The target was a cupin type-2 domain-containing protein.

Target sequence: MSVVHLLTHLPPDRSEEVMEELLSGRRFRVERIVSHGHVSPPGFWYDQAWHEWVLVLQGAARIVLAEPDETVALGPGDALLIPAHRRHRVDWTDPEQPTVWLAIHFD

Starting nanobody, numbered sequentially along the chain: QLQLVESGGGLVQAGGSMRLSCAASGSISGYYVGWHRQAPGKQRELVAAINDVRTGYDDSVKGRFTISRDNTKNTVYLQMNSLKVEDTAVYYCARIKGGYGEVEYWGQGTQVTVSS

All structures and outcomes here were predicted rather than measured, and real binding may differ.

## Trial 1: A49Y+T55R

With A49Y+T55R in place, predicted binding fell. In the binder's CDR2, A49 had only grazed target F44, whereas tyrosine packed against F44 and Y46 and hydrogen-bonded to the latter. R55 kept the main-chain pairing with target D47 but lost threonine's additional hydrogen bond to that backbone. This trial alone could not assign the cost to either mutation.

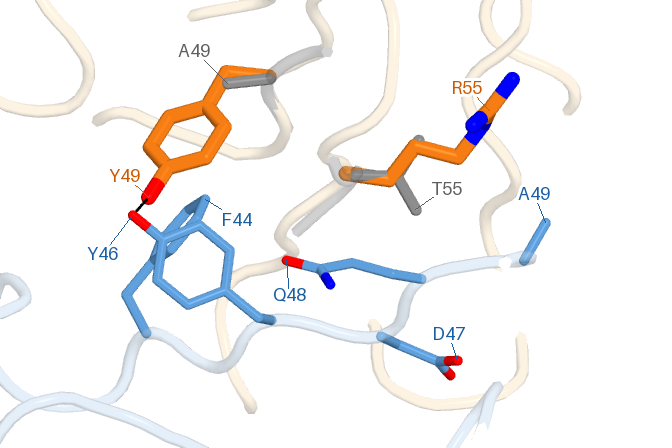
A49Y+T55R near target F44, Y46 and D47, with old side chains gray, new ones orange and target residues blue. Throughout, dashed lines are the polar contacts of just the one model drawn; a bond that most other predictions lack is treated as absent in the text.

## Trial 2: Y57N

Predicted binding by the Y57N variant trailed that of the incumbent, still the starting design. This CDR2 residue kept its backbone hydrogen bond with target W45, but asparagine no longer lay against target D47. The ring's packing probably added something that the backbone pairing could not supply.

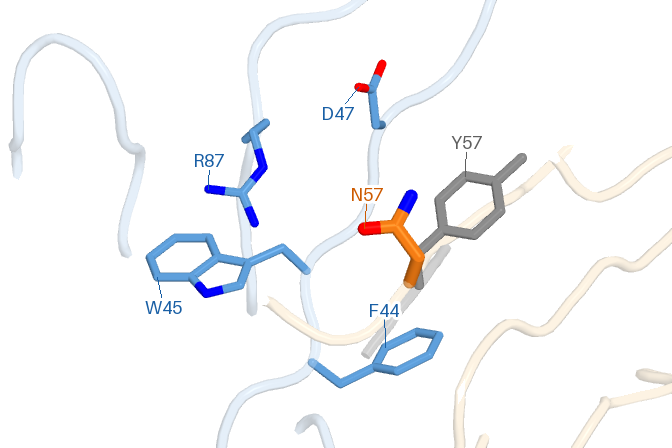
Y57N beside target W45 and D47.

## Trial 3: E102K

With E102K, the model suggested, the nanobody plausibly bound the target better. The backbone of this CDR3 residue hydrogen-bonded to target E16 before and after, but glutamate had also put two negative charges close together. Lysine formed no salt bridge, so relief of that repulsion was the likeliest explanation. E102K was carried forward.

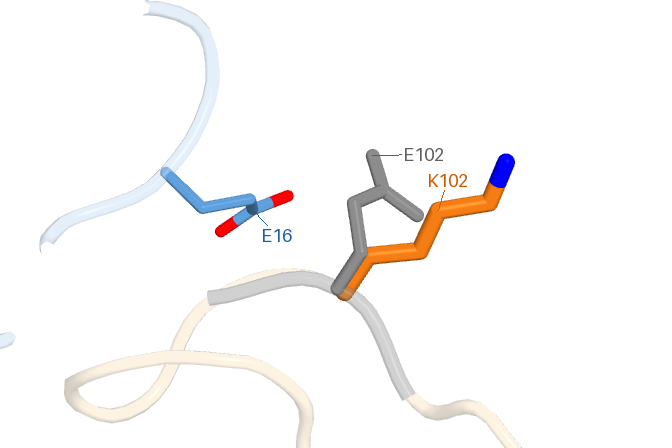
E102K next to target E16.

## Trial 4: N51R

With N51R added, predicted binding rose sharply. The CDR2 asparagine had scarcely reached target M19. Arginine lay against M19, hydrogen-bonded to its backbone and formed a salt bridge with target E31. A long, positive side chain apparently suited this pairing of methionine and carboxylate, even though binder R54 lost its packing on target Q48 and its hydrogen bond to H105. This variant became the incumbent.

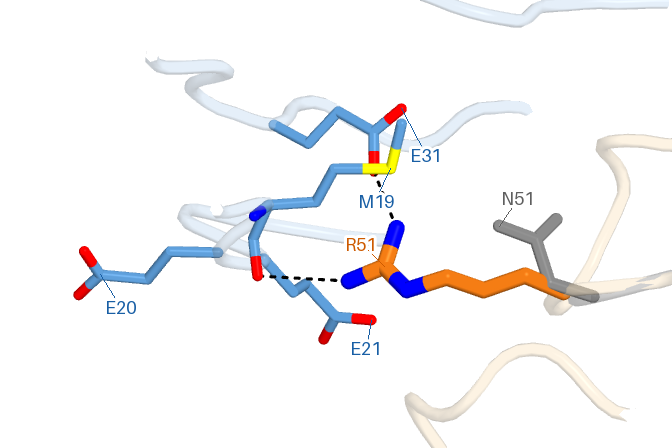
N51R with target M19, E21 and E31.

## Trial 5: Y57K

Modelled binding by the Y57K variant lagged far behind that of the incumbent. Like asparagine, lysine preserved the backbone bond with target W45 and lost the packing against D47, and it gained no salt bridge with that aspartate. This again argued for the ring, although the contacts did not explain why lysine cost so much.

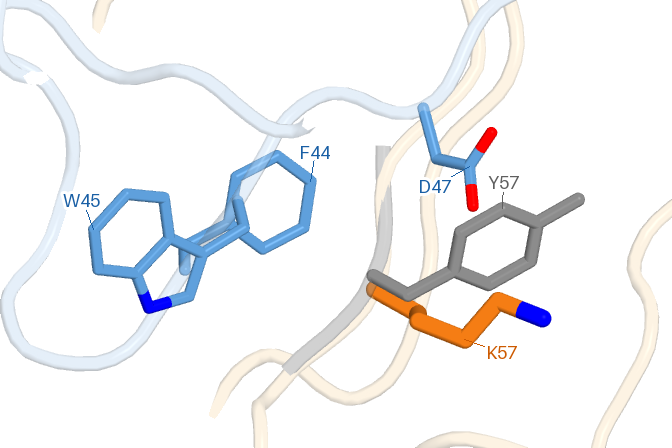
Y57K near target F44, W45 and D47.

## Trial 6: Y100G

With Y100G, the nanobody was predicted to bind about as well as the incumbent. The CDR3 tyrosine had covered target P41, F44 and Y46 and hydrogen-bonded to Y46. Glycine exchanged all this for a backbone hydrogen bond to target E16, and binder G99 lost its pairing with target E17. New contacts, from binder L46 to target P41 and binder K97 to target S15, may have compensated. The mutation was not kept.

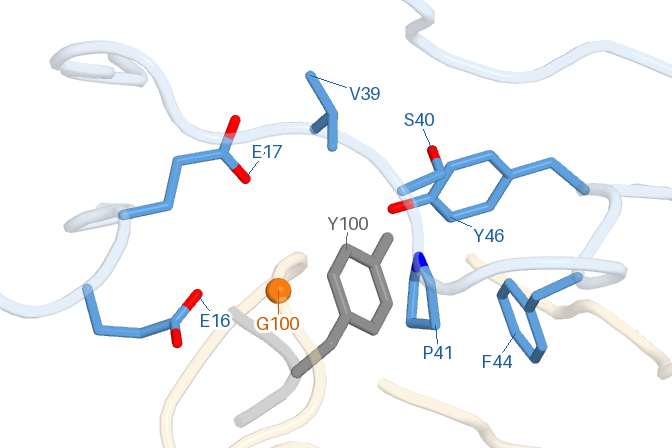
Y100G among target E16, P41, F44 and Y46.

## Trial 7: D52G

With D52G in place, computed binding stayed level. The CDR2 aspartate had rested against target R29 while sitting near the like charge of E21, and glycine made no lasting contact. Losing a useful contact and an unfavorable one together may have cancelled out. The incumbent kept D52.

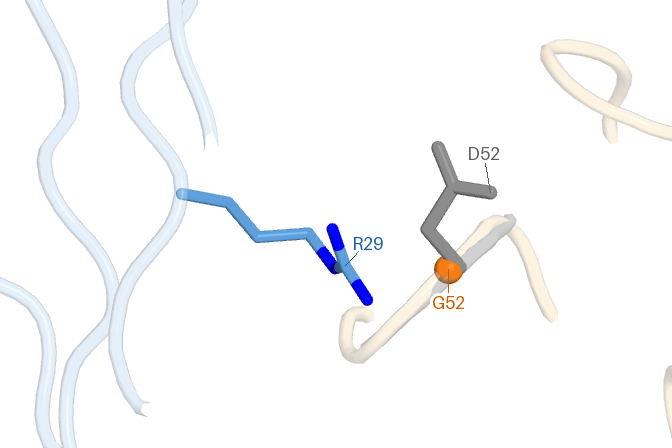
D52G beside target R29.

## Trial 8: G56L

Predicted binding by the G56L variant fell far short of the incumbent's. This CDR2 glycine had lightly brushed target residues F44 through D47, between two binder residues that paired with the target backbone. Leucine packed against target F44 and Y46, but binder Y32 came off target M19 and binder K97 off target E16. The added bulk probably disturbed a close fit.

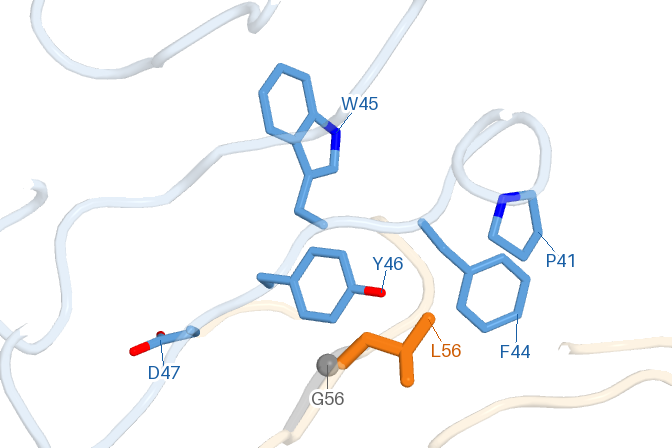
G56L against target F44, W45, Y46 and D47.

## Trial 9: D58N

With D58N, the nanobody plausibly bound the same, going by the prediction. Either residue at this CDR2 position only skimmed target P42, G43 and F44, so the charge seemed to matter little. The incumbent stood.

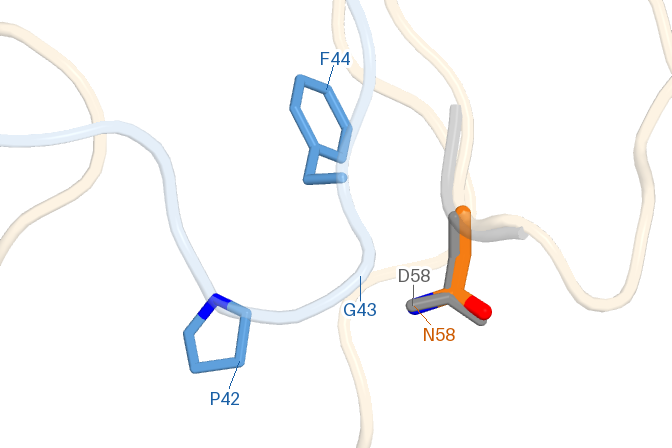
D58N near target P42, G43 and F44.

## Trial 10: R54H+G101A

With R54H+G101A in place, predicted binding dropped steeply. In CDR2, R54 had formed salt bridges with target E31 and E52 and packed against M19 and H105. Histidine, shorter and mostly neutral, engaged only H105, by packing and a hydrogen bond. CDR3 position 101 stayed in marginal contact with target E16, while binder R51 and G99 lost hydrogen bonds to the target backbone. The missing salt bridges were the likely cause, though neither mutation was tested alone.

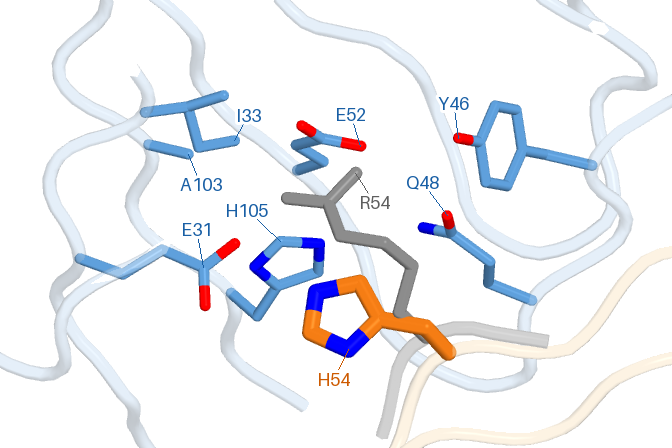
R54H with target E31, E52 and H105.

## Trial 11: G56V

Computed binding by the G56V variant trailed the incumbent's by a wide margin. Valine, like leucine, pressed against target F44 and Y46. This time binder Y100 lost its packing on F44, and binder G99 its backbone bond with target E17. Even a smaller branched side chain seemed too much for this spot.

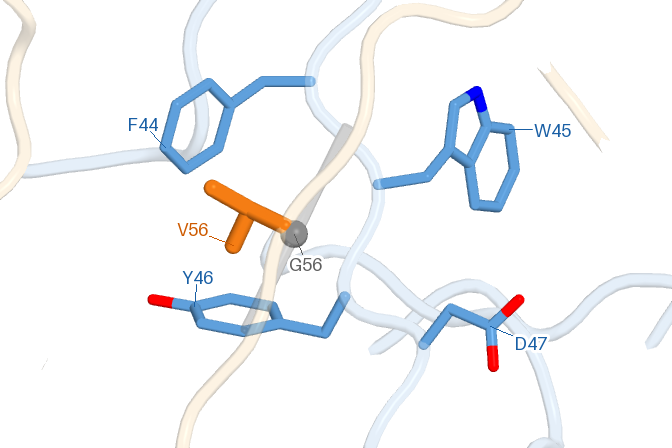
G56V alongside target F44 and Y46.

## Trial 12: R51K

With R51K, the nanobody was expected to bind much as before. Lysine retained the packing on target M19 and the salt bridge with E31, but not the hydrogen bond to the M19 backbone. Reach and positive charge therefore looked more important than that bond. Arginine stayed in the incumbent.

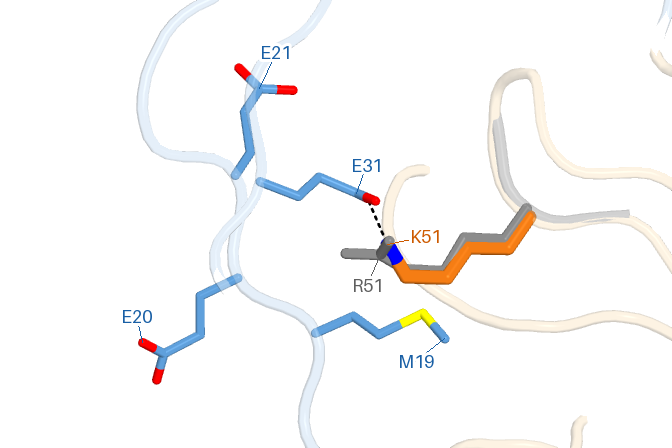
R51K near target M19 and E31.

## Trial 13: A49W+V53L

With A49W+V53L in place, modelled binding fell heavily. Tryptophan packed against target F44 and Y46, and leucine, also in CDR2, met target R29, W50 and H105 just as valine had. However, the nanobody shifted on the target, separating binder Y32 from target M19 and breaking the backbone bond between binder D59 and target G43. As in trial 1, bulk at position 49 was a suspect, but V53L could not be cleared.

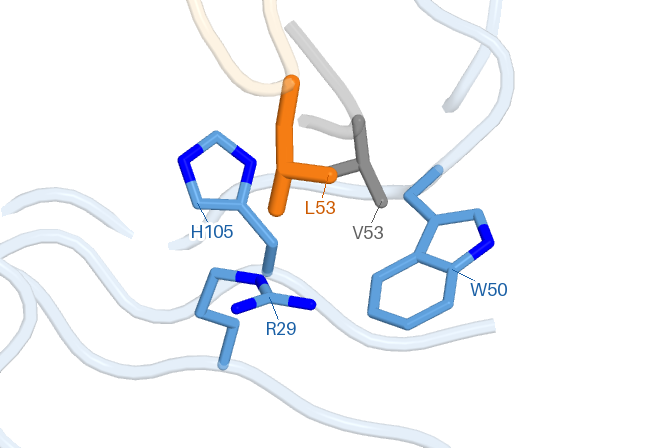
V53L among target R29, W50 and H105.

## Trial 14: Y32W+Y100L

Predicted binding by the Y32W+Y100L variant surpassed that of the incumbent. In CDR1, tryptophan kept the contact with target M19 and packed against Y46, where tyrosine had made a hydrogen bond. In CDR3, leucine still covered target P41 and F44 but let go of Y46. Nonpolar packing may have suited this patch better than the two hydroxyls did, though neither mutation could be credited separately. Both were carried forward.

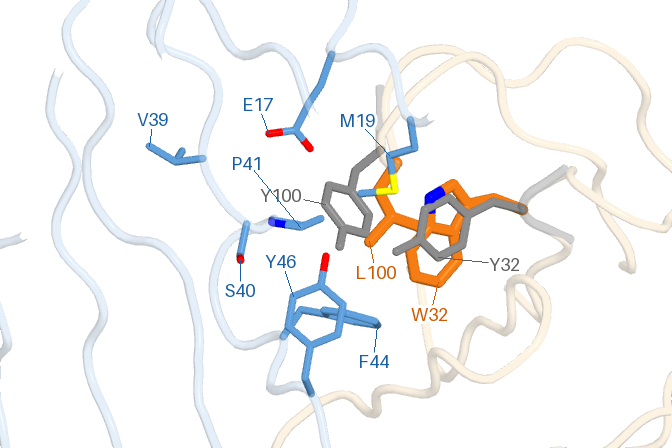
Y32W+Y100L with target M19, P41, F44 and Y46.

## Trial 15: T55R

With T55R alone, the model suggested that the nanobody bound about the same, and the mutation was not kept. Arginine again preserved the main-chain pairing with target D47 and lost threonine's extra hydrogen bond, while binder L46 picked up target P41. This tolerance pointed to A49Y as the liability in trial 1, although the background had since changed.

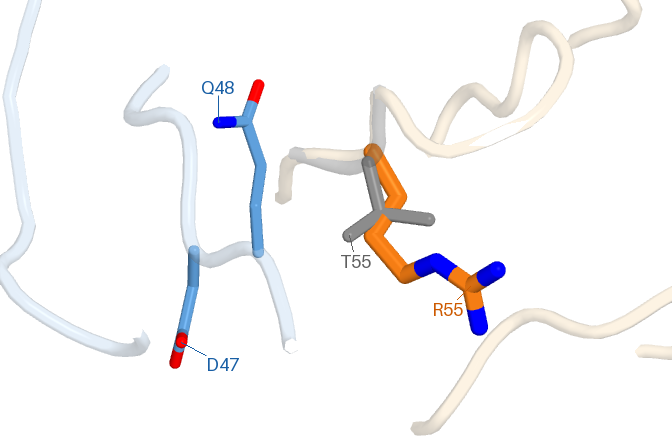
T55R beside target D47 and Q48.

## Trial 16: D52E

With D52E in place, predicted binding held steady. The longer side chain stayed against target R29, formed a salt bridge with it and escaped the nearby charges of target E21 and E31. Binder K97 also gained a salt bridge with target D13. The contacts did not explain why these changes brought no benefit, and the incumbent remained.

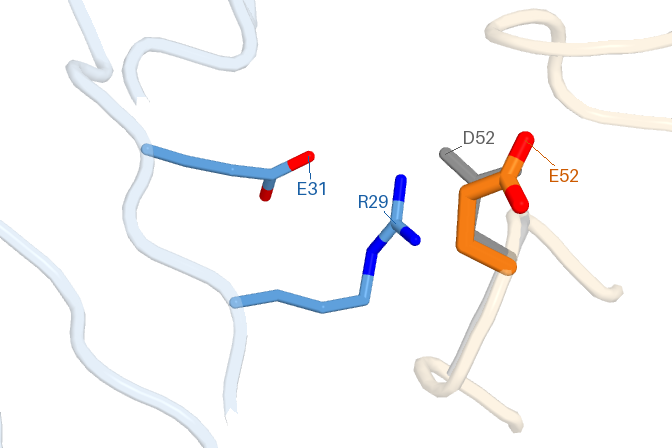
D52E near target R29 and E31.

## Trial 17: R54Y+G56I

Modelled binding by the R54Y+G56I variant was far below that of the incumbent. Tyrosine packed broadly over target M19, E31, I33, Y46 and H105 and hydrogen-bonded to E31 and H105, but both of arginine's salt bridges were gone. Isoleucine pressed on target F44, W45 and Y46, while binder W32 and A49 lost their packing there. Either mutation could have been costly, since each echoed an earlier loss.

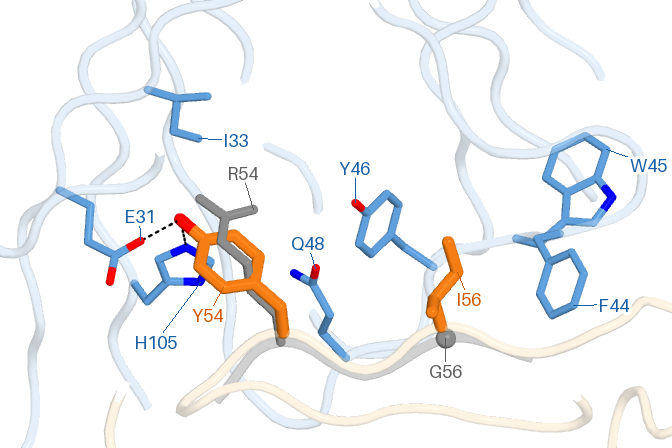
R54Y+G56I with target E31, F44, Y46 and H105.

## The resulting design

The best design was the trial 14 variant, carrying Y32W+N51R+Y100L+E102K. It was predicted to bind far better than the start, with a confidently modelled interface.

Final sequence: QLQLVESGGGLVQAGGSMRLSCAASGSISGYWVGWHRQAPGKQRELVAAIRDVRTGYDDSVKGRFTISRDNTKNTVYLQMNSLKVEDTAVYYCARIKGGLGKVEYWGQGTQVTVSS

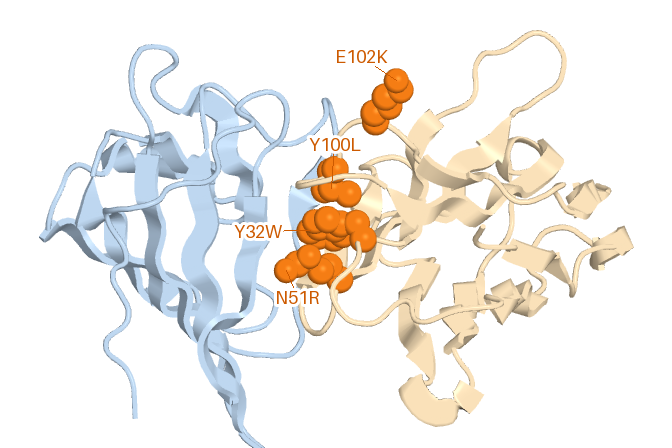
The final complex, with the target pale blue, the binder pale orange and side chains that differ from the start as orange spheres.

## What the target wanted

The predictions favored an interface centered on CDR2. Long, positive side chains suited the target's acidic patch: arginine or lysine at binder position 51 for target E31, and arginine at 54 for target E31 and E52. Binder residues 55, 57 and 59 paired with the target backbone at D47, W45 and G43, and this stretch did best with glycine at 56 and tyrosine at 57. Around it, the model preferred binder W32 and L100 together over target M19, P41, F44 and Y46, and lysine rather than glutamate at 102, beside target E16.

Binder positions 52, 55 and 58 tolerated the single mutations tried, and 100 even accepted glycine. The predictions disfavored bulk at 56 and loss of the ring at 57. On the weaker evidence of paired mutations, they also disfavored large aromatics at 49 and loss of the charge at 54. Extra packing on target F44 and Y46 from binder position 49 or 56 consistently came with weaker predicted binding.